# Recognizing a basic, aromatic surface on a DUF2218 protein

A surface that mixes positive charges with aromatic rings sets a binder two tasks. Charged and polar groups need partners to replace the water they lose, while rings need close nonpolar contact. The site studied here, on a DUF2218 domain-containing protein from Alphaproteobacteria, posed both to a nanobody. All structures and binding effects below were model predictions, and experiments might show something different.

Target sequence: MTQTSTGSTATQKASGYLLQLCKHWSHKAEVSFTPEAGDIRFPNGNHLSLTAHSDHLAMRLDVPEDADLAQFQDVVDKHILRFAFREDLEISWAAA

Starting nanobody: EVQLVESGGGLVQAGGSLRLSCVASGIDLDLDFMAWYRQPPGNERDWVATIDFDLIDYADSVKGRFTVSRDNAKNTLYLQMNSLEPEDTATYYCWDEINEIWGQGTLVTVSS

In silico complex, binder last:
Amino acid sequence: MTQTSTGSTATQKASGYLLQLCKHWSHKAEVSFTPEAGDIRFPNGNHLSLTAHSDHLAMRLDVPEDADLAQFQDVVDKHILRFAFREDLEISWAAA
Amino acid sequence: EVQLVESGGGLVQAGGSLRLSCVASGIDLDLDFMAWYRQPPGNERDWVATIDFDLIDYADSVKGRFTVSRDNAKNTLYLQMNSLEPEDTATYYCWDEINEIWGQGTLVTVSS
Repeated sequence: MTQTSTGSTATQKASGYLLQLCKHWSHKAEVSFTPEAGDIRFPNGNHLSLTAHSDHLAMRLDVPEDADLAQFQDVVDKHILRFAFREDLEISWAAA
Repeated sequence: EVQLVESGGGLVQAGGSLRLSCVASGIDLDLDFMAWYRQPPGNERDWVATIDFDLIDYADSVKGRFTVSRDNAKNTLYLQMNSLEPEDTATYYCWDEINEIWGQGTLVTVSS
């Protein structure tokens, strides 16, 4: 079983952040991406999916049943917020 | 104006060691979001190591031989390279992930 969460943050720069995240983790994880969609699978079983829309970045987290979902959410938050140093982004997470 | 400058490269015999430095002018580096890359002659730029807060990851080819360190007081990123091999010959670059800036590069030549 996996734990799932969906997230969103409003921005006009969604593709830019998607690309930065995918490039950042491309050497640590199995990553495939385009400017519009990204898929990042970590060795510990954590999985981040991204979709860049014109007005927001959509995200989905899947973590193993025994993993800490909130911790993975925090990791993703910290990376997006650091890359987005020119904006004040707010990231909303919900249980799937 | 804004530049990353690597230094410490040179010619070294196989089995030797070098320490590279990366400093910035015009900005302060976020030493939690930096990387080292290298470009062997005639080849594409290869990933060497990434700094992600407390987590530092290395390419398999350099694990156990290369160590990244940081000096926040000097705003300097280091790459300690031990047990160098001829295949480590490359121009080494630091990468600022936040600002998306490459350093100018420093050449490391390892002779057999």

Residues were numbered sequentially along each chain, not by an antibody convention. The target presented Gln20, His24, Trp25, Lys78, His79, Arg82 and Phe83 on helices, and His27, Lys28 and Phe85 on loops. Each design was compared with its parent, the best design up to that point.

## Asn99Tyr

Asn99Tyr was predicted to weaken binding. In the binder's CDR3, Asn99 had only grazed target Phe85. A tyrosine might in principle have packed against that ring, but the mutant had no reliable pose, so the cause remained unclear.

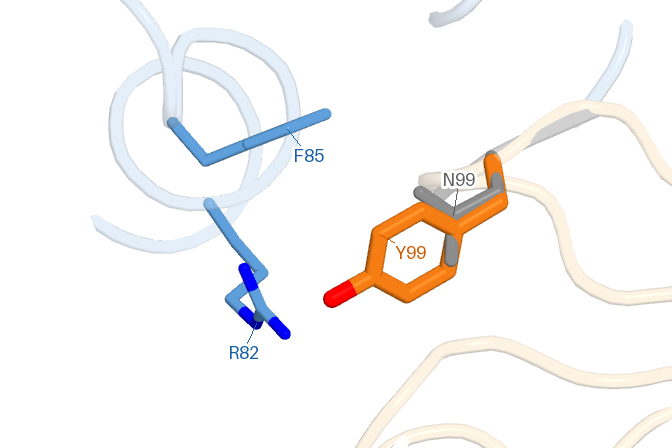
Asn99Tyr is overlaid on the parent's pose near Arg82 and Phe85, with the old side chain gray, the new one orange and target residues blue. The close-ups each come from a single predicted structure, whose polar contacts are dashed; the description keeps to bonds found in a majority of the models.

## Asp52Asn

With Asp52Asn, predicted binding was weaker. Asp52 in CDR2 had packed against and hydrogen-bonded to target His24 and His79, and formed a salt bridge with Lys28. The mutant could not be placed confidently. Since asparagine keeps the size but drops the charge and changes the hydrogen-bonding pattern, the carboxylate itself probably mattered.

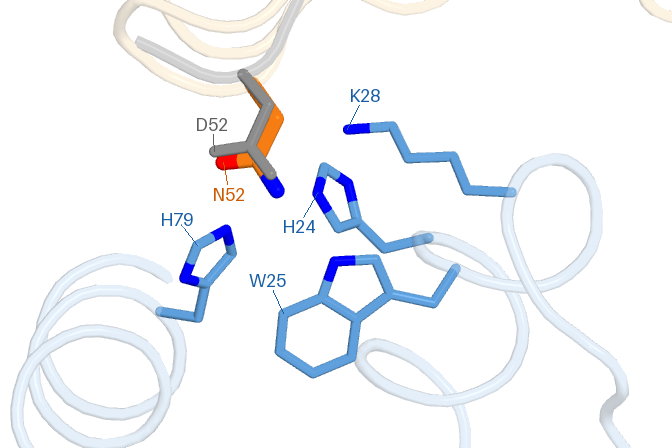
Asp52Asn is overlaid on the parent's pose among target His24, Trp25, Lys28 and His79.

## Asp52Tyr + Glu100Asp

Asp52Tyr + Glu100Asp was predicted to be harmful. It replaced the carboxylate between the target histidines with a bulky ring and shortened a CDR3 residue that had rested on target Gln20. No dependable pose emerged. Losing Asp52 was a plausible cause, although the two effects could not be separated.

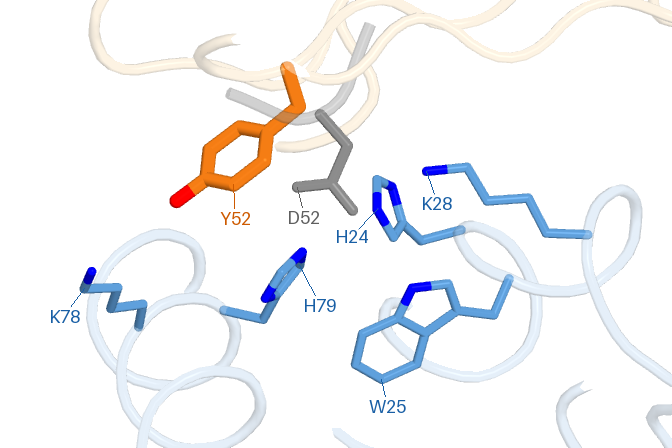
Asp52Tyr is overlaid on the parent's pose near target His24, Trp25, Lys28, Lys78 and His79.

## Leu31Gly + Ile98Val

Leu31Gly + Ile98Val improved predicted binding, and this design became the parent. Leu31 in CDR1 had made no consistent contact, whereas Gly31 formed a backbone hydrogen bond to target Arg82. In CDR3, Val98 kept the isoleucine's packing against Arg82, Phe83 and Phe85, and gained a backbone hydrogen bond to Gln20 as binder Glu97 lost one.

The salt bridge to Arg82 also passed from binder Asp30, which stopped packing there, to Asp32. Glycine's backbone freedom may have let CDR1 settle differently, but neither mutation was tested alone.

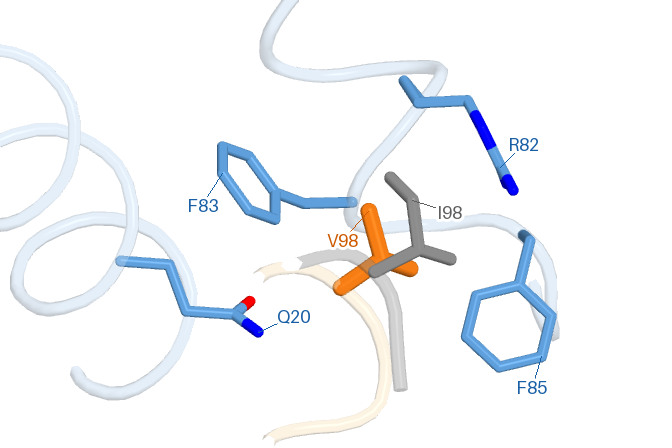
Ile98Val is shown with target Gln20, Arg82, Phe83 and Phe85.

## Phe53Glu + Val98Leu

For Phe53Glu + Val98Leu, predicted binding was much weaker. Phe53 in CDR2 had lain against target Lys78 and His79, and Val98 against Arg82, Phe83 and Phe85. Without a trustworthy pose, the explanation was tentative: glutamate gave up a broad packing face, and leucine, which branches farther from the backbone, may have fitted poorly.

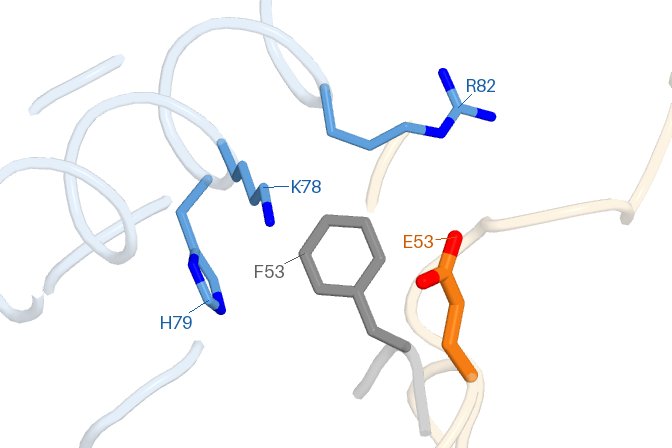
Phe53Glu is overlaid on the parent's pose beside target Lys78, His79 and Arg82.

## Asn99Arg

Asn99Arg was predicted to strengthen binding greatly and was carried forward. Where asparagine had hardly reached target Phe85, arginine packed against it, despite bringing a positive charge close to target Arg82. A long, flexible side chain ending in a flat cation suits an aromatic face, and may have reached this one in a way the stiffer tyrosine could not.

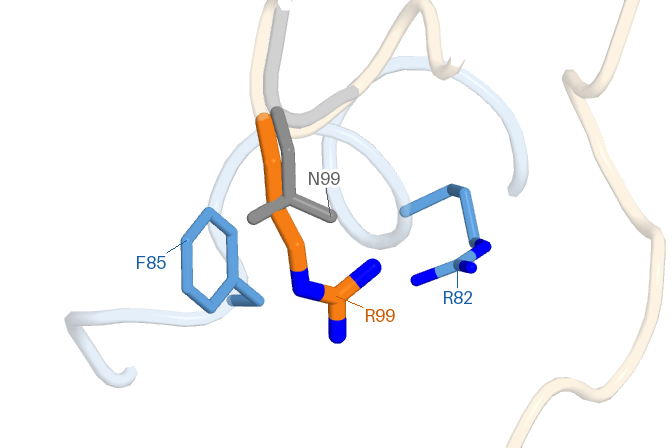
Asn99Arg is shown with target Arg82 and Phe85.

## Asp32Gln + Asp57Gln

Asp32Gln + Asp57Gln sharply reduced predicted binding. In CDR2, Gln57 still packed on target Lys28 but lost the aspartate's salt bridge. In CDR1, Asp32 only brushed Arg82 in this parent, as did its replacement. Binder Glu97 gained packing on Phe83 and Arg99 no longer sat close to Arg82, yet neither shift compensated. Removing two acids facing a basic surface probably cost electrostatic attraction.

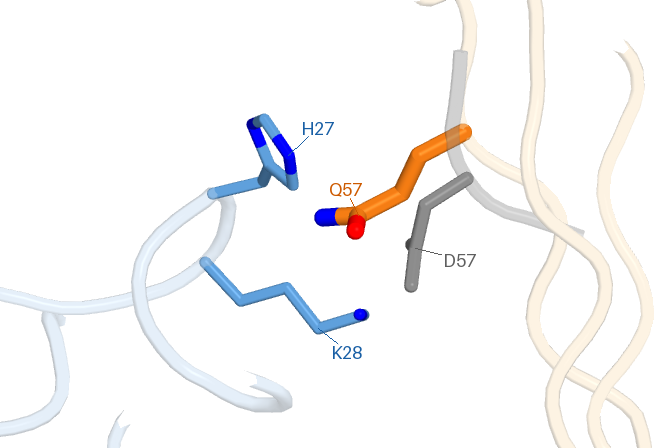
Asp57Gln is shown with target His27 and Lys28.

## Phe33Val + Glu97Leu

Phe33Val + Glu97Leu was predicted to be very harmful. Phe33 in CDR1 had occupied the middle of the site, against target His24, His79, Arg82 and Phe83, while Glu97 in CDR3 had packed on and hydrogen-bonded to His24. The mutant's pose was uncertain. Valine could hardly span the same surface and leucine's side chain cannot hydrogen-bond, so either might have been responsible.

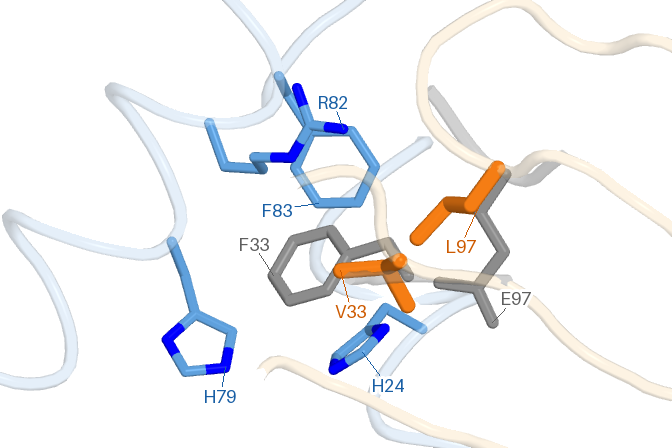
Glu97Leu and Phe33Val are overlaid on the parent's pose near target His24, His79, Arg82 and Phe83.

## Glu97Ile

With Glu97Ile alone, predicted binding was far weaker. Isoleucine packed against target Phe83 but gave up both the hydrogen bond and the packing with His24. Nonpolar contact apparently could not replace a polar partner for that histidine.

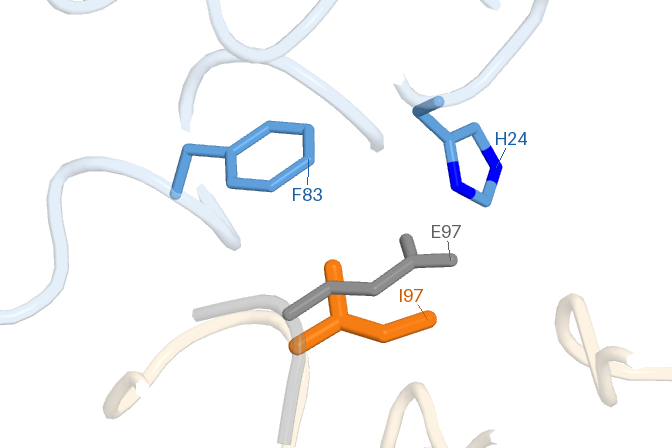
Glu97Ile is shown with target His24 and Phe83.

## Asp32Tyr

Asp32Tyr was predicted to weaken binding severely, even though tyrosine packed on target Arg82 where aspartate had made only marginal contact. Charges attract without touching, so Asp32 may have offset the neighboring positive charges of target Arg82 and binder Arg99.

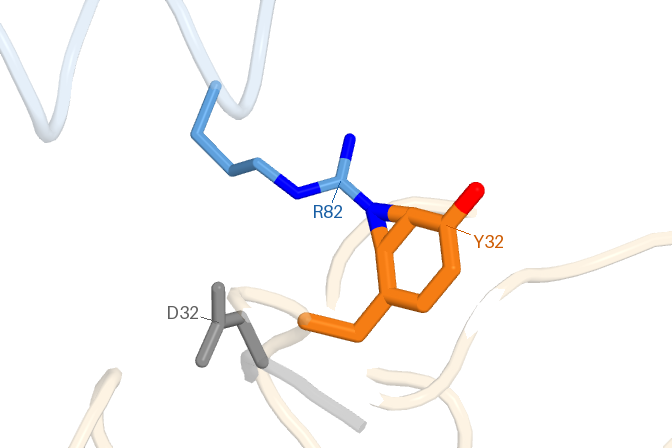
Asp32Tyr is shown with target Arg82.

## Asp30Gly + Phe53Tyr

After Asp30Gly + Phe53Tyr, predicted binding was reduced. Position 30 in CDR1 remained at the fringe of target Arg82. Tyr53 still packed on Lys78 and hydrogen-bonded to its backbone, but lost the phenylalanine's contact with His79. That loss, or the removal of an acid near Arg82, may have outweighed the new bond.

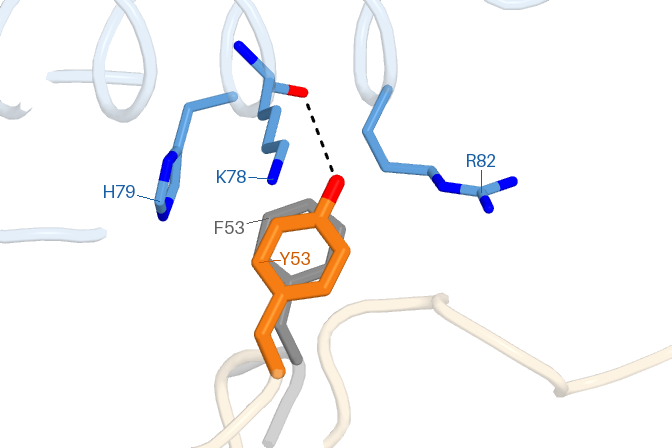
Phe53Tyr is shown with target Lys78, His79 and Arg82.

## Glu97Asp + Arg99Glu

Glu97Asp + Arg99Glu was predicted to be strongly harmful and gave no convincing pose. The shorter acid at 97 may have fallen short of target His24. Glutamate at 99 offered a charge complementary to Arg82 but removed the arginine that had packed on Phe85. Their separate costs were unknown.

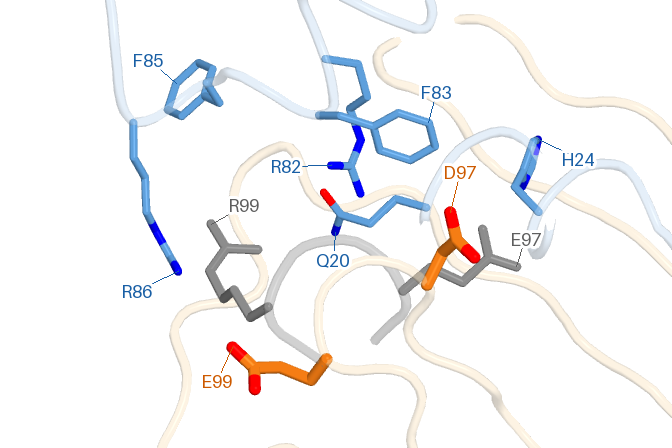
Glu97Asp and Arg99Glu are shown with target Gln20, His24, Arg82, Phe83, Phe85 and Arg86.

## Phe33Glu + Phe53Leu

For Phe33Glu + Phe53Leu, predicted binding was greatly reduced, and the complex could not be modelled with confidence. Both binder rings had packed on target His79, Phe33 also meeting His24, Arg82 and Phe83, and Phe53 meeting Lys78. Burying an acid in place of one ring and shrinking the other probably disrupted this packing.

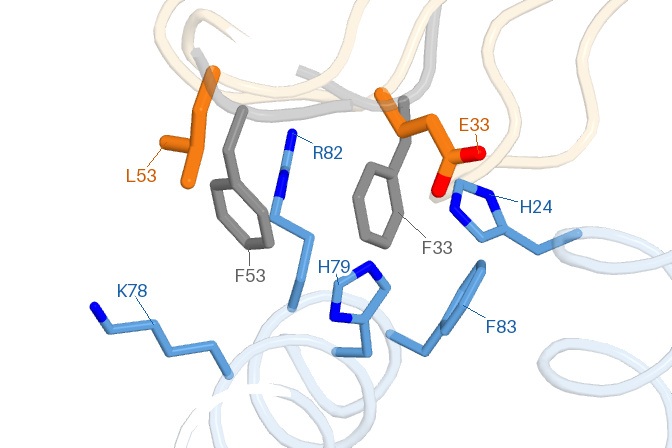
Phe33Glu and Phe53Leu are overlaid on the parent's pose near target His24, Lys78, His79, Arg82 and Phe83.

## Asp32Gly

Asp32Gly was predicted to weaken binding substantially. Both residues made only glancing contact with target Arg82, so direct contacts did not explain the loss. Glutamine, tyrosine and glycine differ widely in size but all lack a negative charge, which suggested that charge was the important feature here.

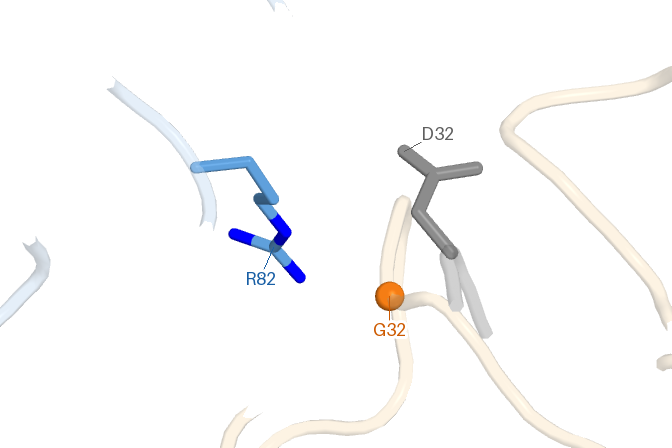
Asp32Gly is shown with target Arg82.

## Glu100Pro

Glu100Pro was predicted to be harmful. The glutamate's light touch on target Gln20 disappeared, and neighboring binder Arg99 stopped packing on Phe85. Proline restricts the backbone and may have bent CDR3 enough to displace the arginine.

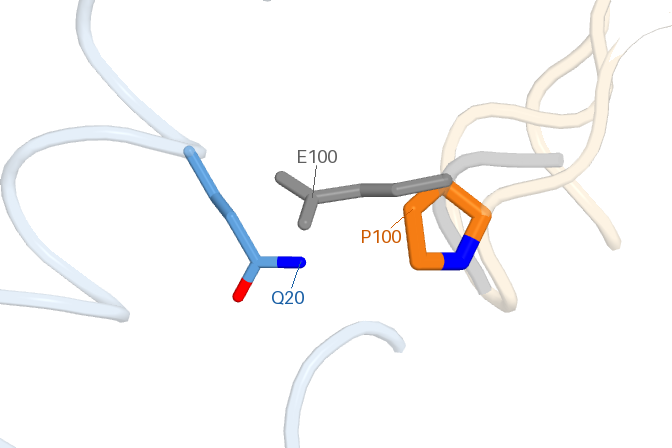
Glu100Pro is shown with target Gln20.

## Asp30Glu + Asp57Trp

With Asp30Glu + Asp57Trp, predicted binding was stronger, and both mutations were kept. Glu30 retained the negative charge and slight contact near target Arg82. Trp57 gave up the salt bridge to Lys28 but spread across His24, Trp25, His27 and Lys28, while binder Val98 lost its backbone hydrogen bond to Gln20. The indole's broad packing, which glutamine had not supplied, was the likelier source of the gain, although it was not tested alone.

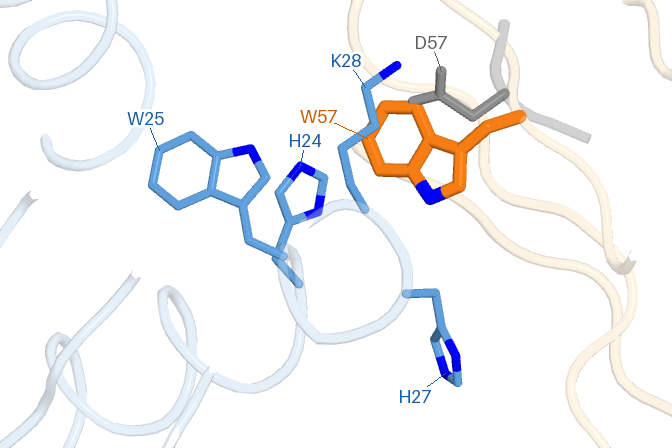
Asp57Trp is shown with target His24, Trp25, His27 and Lys28.

## What the target favored

The best design carried Asp30Glu + Leu31Gly + Asp57Trp + Ile98Val + Asn99Arg. Its interface was modelled confidently, and its predicted binding was much stronger than that of the starting nanobody.

Final sequence: EVQLVESGGGLVQAGGSLRLSCVASGIDLEGDFMAWYRQPPGNERDWVATIDFDLIWYADSVKGRFTVSRDNAKNTLYLQMNSLEPEDTATYYCWDEVREIWGQGTLVTVSS

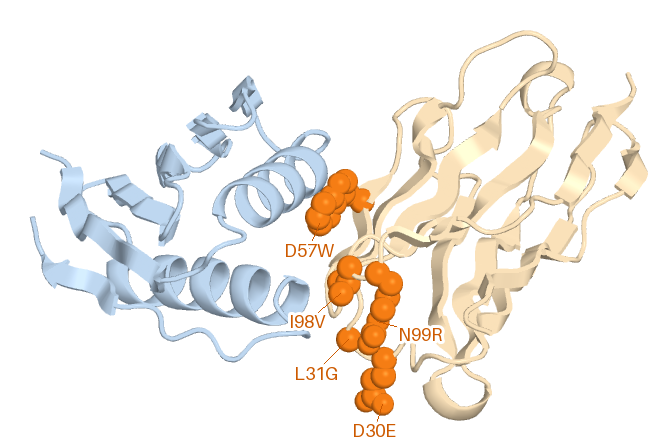
The final complex is shown with the target pale blue, the binder pale orange and the side chains that differ from the start as orange spheres.

The predictions favored broad packing supported by well-placed acids. On the binder, Phe33 and Phe53 covered the helical surface around target His79, Trp57 covered the patch from His24 to Lys28, and framework Trp47 rested on His27. Compact Val98 lay against Arg82, Phe83 and Phe85, with Arg99 also packing on Phe85.

The preferred polar partners were Asp52 for target His24 and His79, and Glu97 for His24. Target Arg82 was met by the backbone of Gly31 and by Asp32, which formed a salt bridge with it in the final model.

The predictions argued against removing the acids at 32, 52 or 97, and against tyrosine at 99 or proline at 100. Replacing either phenylalanine was also disfavored, though only tested in combination. A new contact or an opposite charge was not enough on this surface: what a mutation removed could matter more than what it added.